# Mutations in a minibinder against a DUF4440 protein

The target is a DUF4440 domain-containing protein from Gammaproteobacteria.

Target sequence: MLTNENENKVLQAVKLASEQWKAAFNRGDSVGCAAQYEVDAVMNATPFGQFKGREAIQGFWQQLIADGFSDVDYVEPKITVINEQSAVLTSGWKMNNASGVITNELWVLQSDGSAKLREDDFAAQ

Starting binder sequence: NQKEQYEEIKKDMKKMLEALERSDDEEGKEAAKRLRKLLDESGNPNLSIALIMYYFRVKRKYFQ

Here is the predicted structure of the unmutated complex.
């Protein structure tokens, strides 16, 4: 049964974790970006390809930071709680020299109460 | 698939370059020079992240 209290718990965990990802990217910290993903998460980054697992995902963010991309922010983010353990975030995104859309960020509560990404689908536009 | 997406981007980029190079917009012509430089450095068949991101930025600024 999805109660208001459980829904708010999921929502707040996702808000915190997504802000931690953003802060890590904006300080140039690819390890901190990757820490927001489950170990076996899958990221589909259109048109760049699919990245399976935390190590591959870290490599993508590390390369993007090394190429000089910075100042990421969400544009009109929407978080939809799915159940007691998960939510989906959709949004636009923008950086200093890039922008696009987030079509699926599936955030999942961990045993410690934090949220981590299981699926991350976004596209540059 | 990624190869098909990259080929579509290459085709669209060529059209954008031709349009920018013909224009009277000096900022647009400078963007075209930068796109060509990045394209030459990216190698074939792969496109660098920097090139693809700059392509979308130019497309958004001048063609949307």

All structures and outcomes described here are computed predictions of the binding interface rather than measurements.

## I52F

Predicted binding falls sharply with I52F. In the starting design, I52 on the binder's third helix packs against target P47 and F48. With phenylalanine there, no reliable complex emerges, perhaps because the rigid ring is too bulky for the space. The starting design remains the current lead.

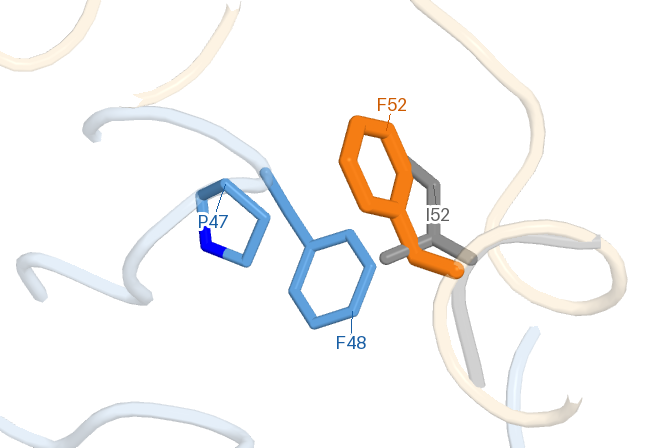
I52F beside target P47 and F48, with the old side chain in gray, the new one in orange and target residues in blue. Each close-up shows one of several predicted models, with close polar atoms joined by dashes; only those that persist from model to model count as bonds in the text.

## Q2M/M53K/F56L

Q2M/M53K/F56L is a large predicted setback, and its placement on the target is uncertain. In the current lead, Q2 on the first helix hydrogen-bonds to the backbone of target F48. On the third helix, M53 lies against target F48, F69, W93, A98 and A124, and F56 against target P47, A124 and Q125. Burying a charged lysine among nonpolar residues is plausibly costly, although this design cannot separate the mutations.

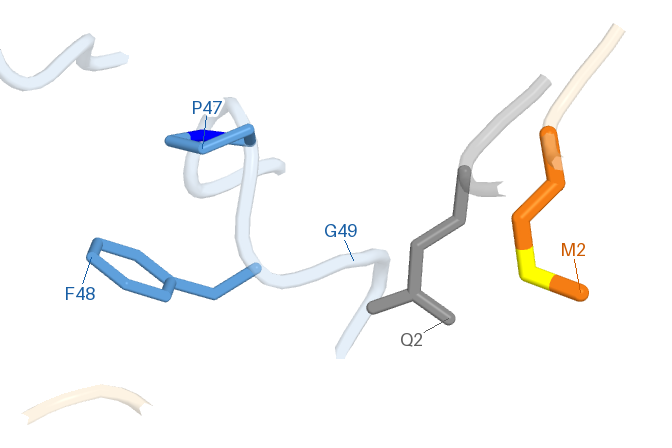
Q2M near target P47, F48 and G49, with the variant superimposed on the earlier design's pose.

## Q2S/Q5E/M53L

Q2S/Q5E/M53L makes for a worse predicted binder. It shortens the hydrogen-bonding side chain at position 2, puts a charge where binder Q5 rests on target P47, and replaces the flexible M53 with a branched residue. The model finds no dependable pose, so the contacts cannot explain the loss.

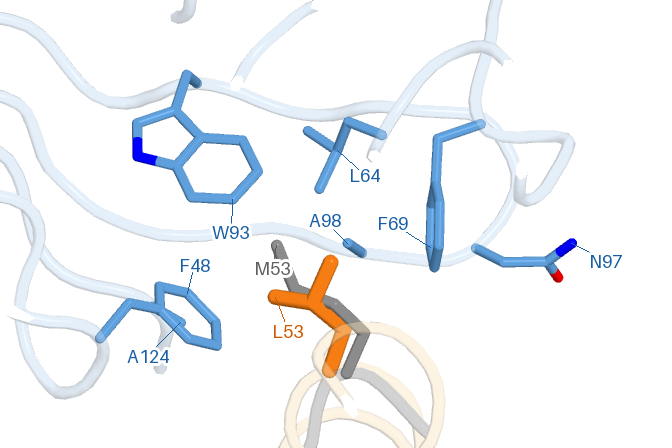
M53L amid target F48, F69, W93 and A98.

## Y6L/Y54H

Predicted binding rises with Y6L/Y54H. Leucine keeps the tyrosine's contact with target P47. Binder Y54 had no consistent partner, whereas H54 packs against target F69 and N97, and the neighboring M53 now reaches target L64. The smaller ring may fit this edge of the site better, though neither mutation is tested alone. This design becomes the current lead.

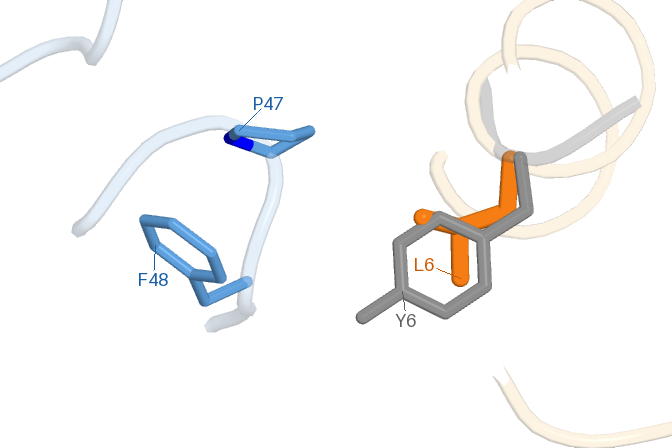
Y6L beside target P47 and F48.

## Q5M

Q5M is a predicted improvement. On the binder's first helix, glutamine contacted only target P47, while methionine covers T46 as well. A similarly long but nonpolar side chain probably suits the proline ring and the threonine methyl group better than an amide does. Q5M is carried forward.

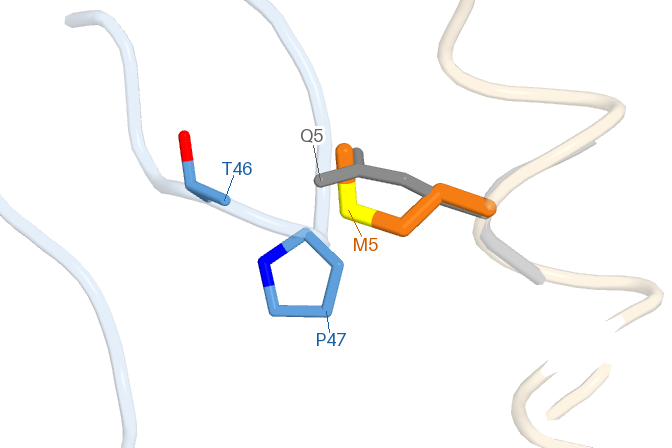
Q5M against target T46 and P47.

## F56L

F56L alone makes for a weaker modelled binder. Leucine still meets target A124 and Q125 but no longer reaches P47, and binder R60 loses its hydrogen bond to the target's Q125 backbone. Aromatic rings pack well against proline, and the phenylalanine appears to bridge target segments that leucine cannot span. The current lead keeps F56.

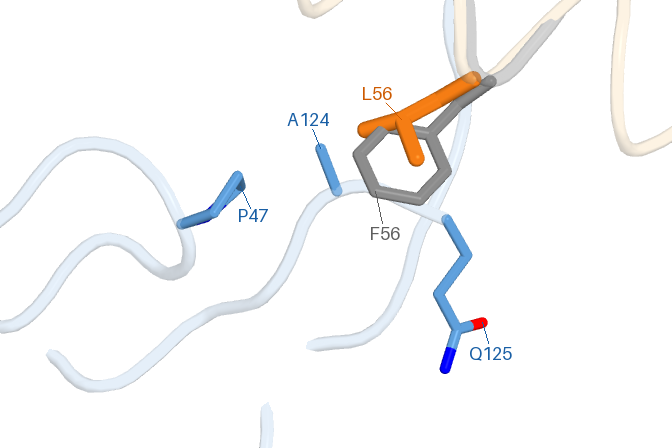
F56L among target P47, A124 and Q125.

## Q2S/E18K/F56L

Expected binding drops steeply with Q2S/E18K/F56L. In the current lead, Q2 hydrogen-bonds to the backbone of target P47 and F48, but serine only grazes P47 and G49. L56 again misses target P47, while binder M53 loses target W93 and binder H54 loses target F69. Position 18, on the first helix, makes no lasting target contact with either charge. Weakening both helices' hold on target P47 may account for the size of the drop.

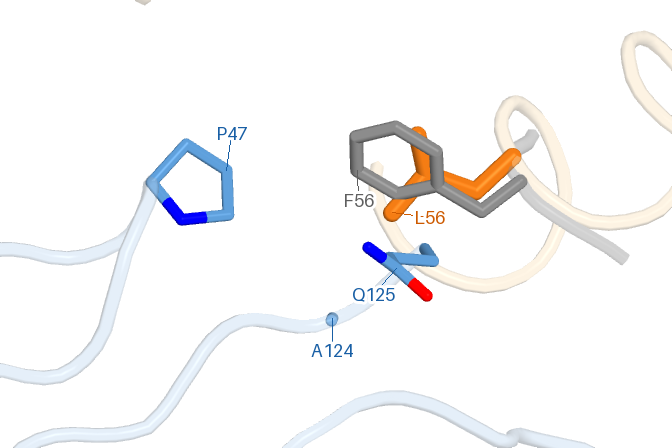
F56L, one of this design's mutations, with target P47, A124 and Q125.

## Q2S

On its own, Q2S is a predicted setback. The glutamine's hydrogen bonds to the backbone of target P47 and F48 give way to a glancing contact with P47. With the rest of the binder unchanged, the shorter serine seems not to reach a backbone partner. The mutation is not adopted here.

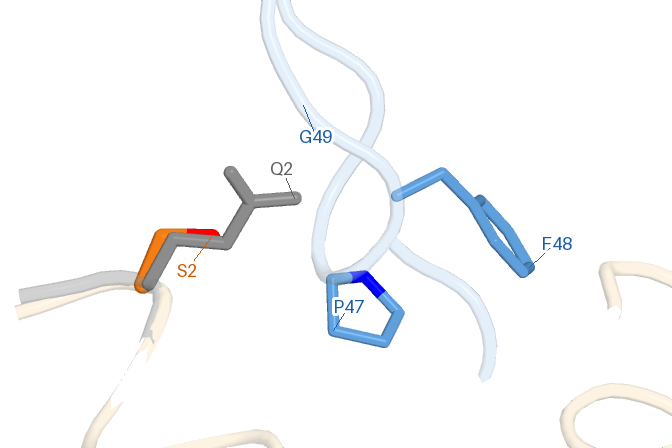
Q2S near target P47, F48 and G49.

## I9A

I9A makes for a far worse predicted binder. I9, on the first helix, packs against target P47, and trimming it to a methyl group leaves no trustworthy pose. Its nonpolar bulk may be needed to enclose the proline, to support the binder's own helices, or both. I9 is retained.

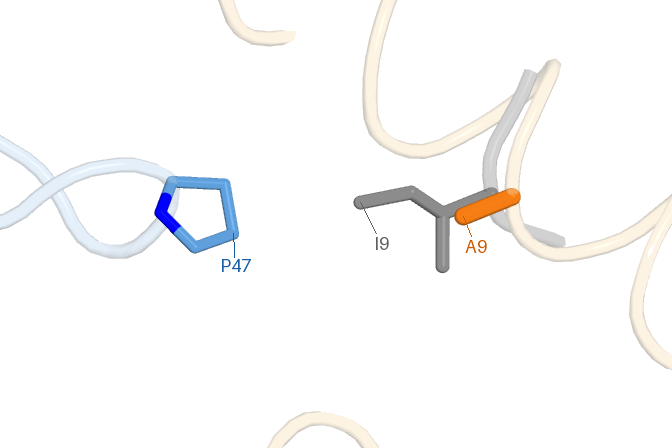
I9A beside target P47.

## I52V/F56L

Predicted binding declines with I52V/F56L. Valine, one carbon smaller than isoleucine, preserves the contacts with target P47 and F48, while L56 once more loses P47. The outcome resembles that of F56L alone, suggesting that the valine is tolerated. The current lead is unchanged.

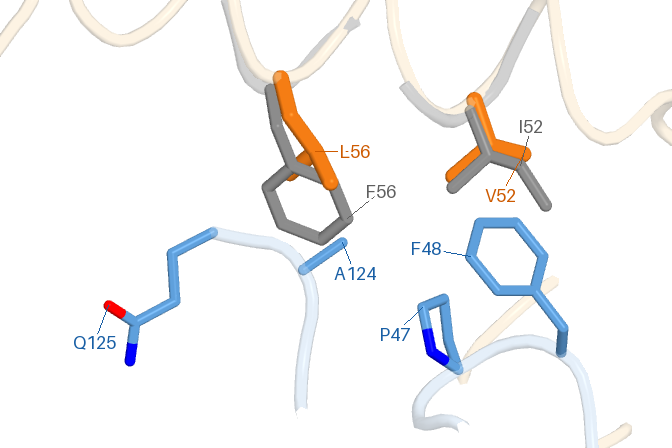
I52V and F56L with target P47, F48, A124 and Q125.

## M53L

M53L is a roughly neutral change in predicted binding. Leucine keeps target F48, L64, F69 and A98 but gives up W93 and A124. Nearby, binder A50 gains target F69 and binder I49 loses target Q63. This hydrophobic pocket apparently accepts a shorter aliphatic side chain, with the new contact perhaps offsetting the losses. The current lead keeps M53.

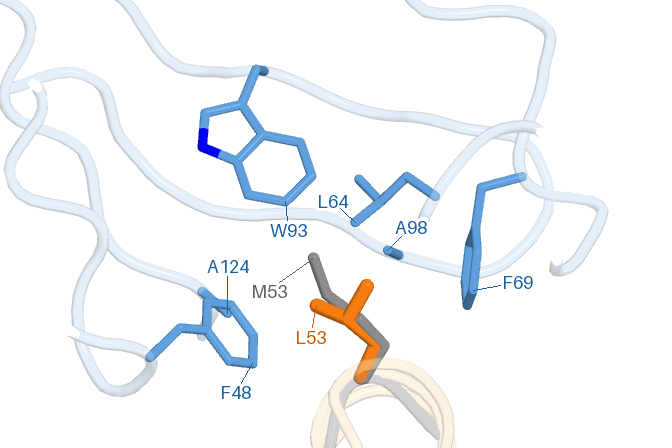
M53L amid target F48, L64, F69, W93, A98 and A124.

## L6M/M53L/H54M

L6M/M53L/H54M makes for a poorer binder in the prediction. L6 only brushes target P47 in the current lead, and M6 just as lightly brushes P47 and F48. L53 lacks target L64 as well as W93 and A124, and M54 loses the histidine's packing on target F69 and N97. Binder A50 gains target F69 and binder R57 hydrogen-bonds to target N97, but binder R60 loses its bond to the target's Q125 backbone. Since M53L alone is neutral, losing the histidine is a plausible, though unproven, cause. The design is set aside.

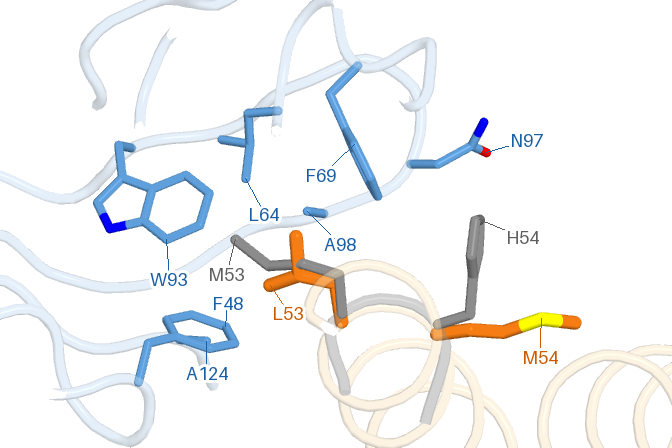
M53L and H54M near target F48, L64, F69, N97 and A98.

## R57Y/R60N

Predicted binding falls substantially with R57Y/R60N, both toward the end of the third helix. Y57 packs on target N97 as the arginine did. N60 keeps the hydrogen bond to the target's Q125 backbone but loses the one to S99, and binder M53 slips away from target A124. Long, flexible hydrogen-bond donors may suit this polar rim, although the loss cannot be assigned to either mutation. Both arginines stay.

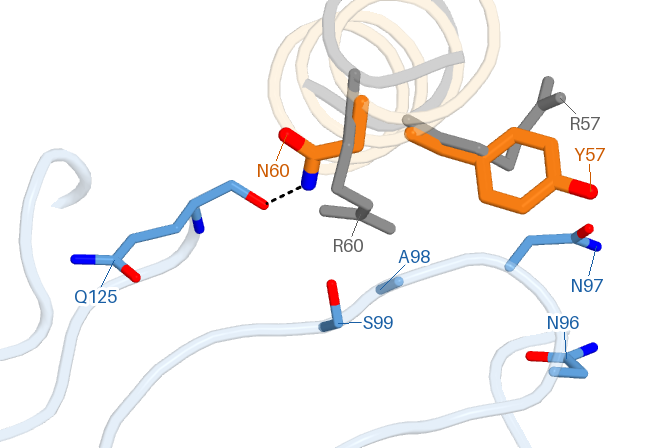
R57Y and R60N near target N97, S99 and Q125.

## L6F/M53A/F56M

L6F/M53A/F56M is a major predicted setback, with no well-defined bound arrangement. Alanine would leave the pocket around target F48, L64 and F69 largely empty, and methionine removes the ring between target P47 and Q125. Position 6 also gains bulk beside target P47. Any of these could contribute, and none is kept.

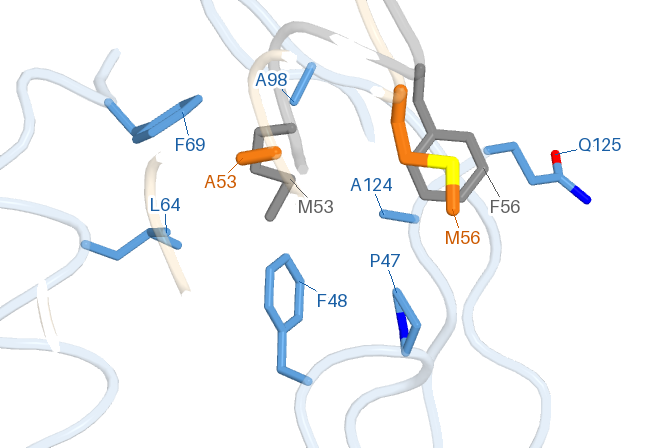
M53A and F56M with target P47, F48, L64, F69, A124 and Q125.

## L6Y/I52F/F56L

L6Y/I52F/F56L makes for a much weaker predicted binder, which cannot be placed with confidence. It restores the starting tyrosine at position 6 and combines two mutations already unfavorable alone. Crowding at position 52 and reduced cover of target P47 at position 56 are reasonable explanations. The current lead stands.

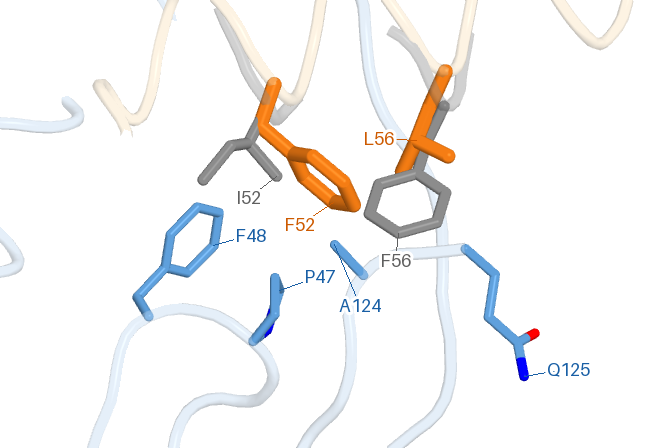
I52F and F56L near target P47, F48, A124 and Q125.

## Q2S/I52V/M53L

Predicted binding rises with Q2S/I52V/M53L. Here S2 hydrogen-bonds to the backbone of target P47 and G49, replacing the glutamine's bonds to P47 and F48. V52 keeps target P47 and F48, and L53 holds target F48, L64, F69 and A98 without W93 or A124. Binder I49 gains target L64, and binder A50 gains target F69.

Q2S alone was unfavorable and M53L alone neutral, so the benefit appears to depend on the combination. Smaller side chains at positions 52 and 53 may let the binder settle closer, bringing the serine within reach of the target backbone. All three mutations are carried forward.

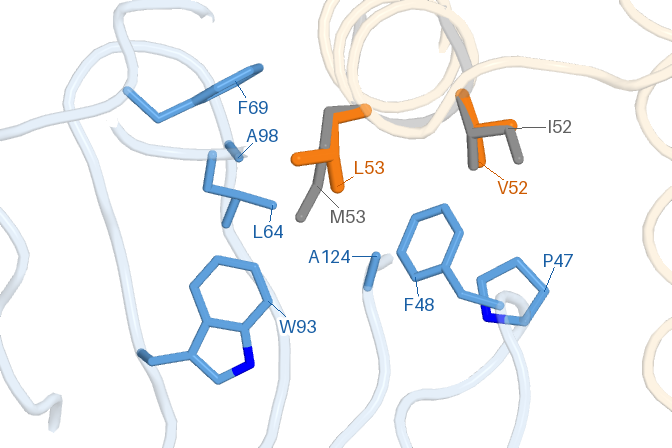
I52V and M53L against target P47, F48, L64, F69 and A98.

## The resulting design

The best design overall carries Q2S/Q5M/Y6L/I52V/M53L/Y54H. Its interface is modelled with confidence, and its predicted binding is far better than that of the starting design.

Final binder sequence: NSKEMLEEIKKDMKKMLEALERSDDEEGKEAAKRLRKLLDESGNPNLSIALVLHYFRVKRKYFQ

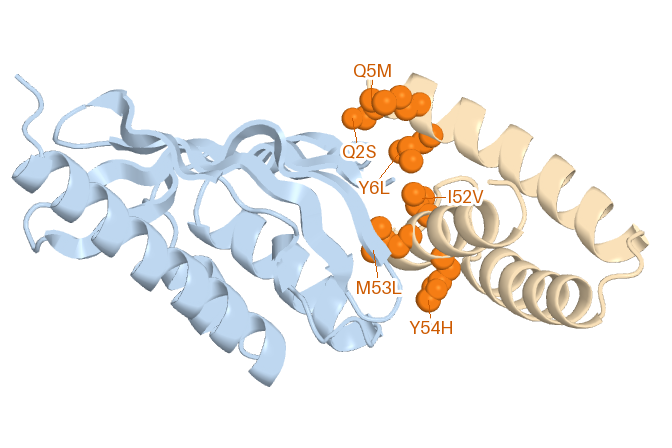
The final complex, with the target in pale blue, the binder in pale orange and side chains that differ from the start as orange spheres.

## What the target wants from a binder

The predictions favor nonpolar cover around target P47, supplied by binder M5, L6, I9, V52 and F56. Position 5 does better with methionine than glutamine, position 9 needs more bulk than alanine, and position 56 prefers phenylalanine, which also reaches target A124 and Q125. Position 52 suits isoleucine or valine.

For the hydrophobic patch at target F48, L64, F69 and A98, the predictions favor methionine or leucine at binder position 53, flanked by I49 and A50. At the rim, they favor retaining binder H54 against target F69 and N97, R57 against N97, and R60 bonded to S99 and Q125. Binder position 2 should hydrogen-bond to the backbone around target P47: glutamine does so, whereas serine succeeds only alongside V52 and L53.

The changes to avoid are phenylalanine at binder position 52, alanine at 9 and leucine at 56. Lysine or alanine at 53 and replacement of both rim arginines also look unfavorable, although that evidence comes only from combined mutations.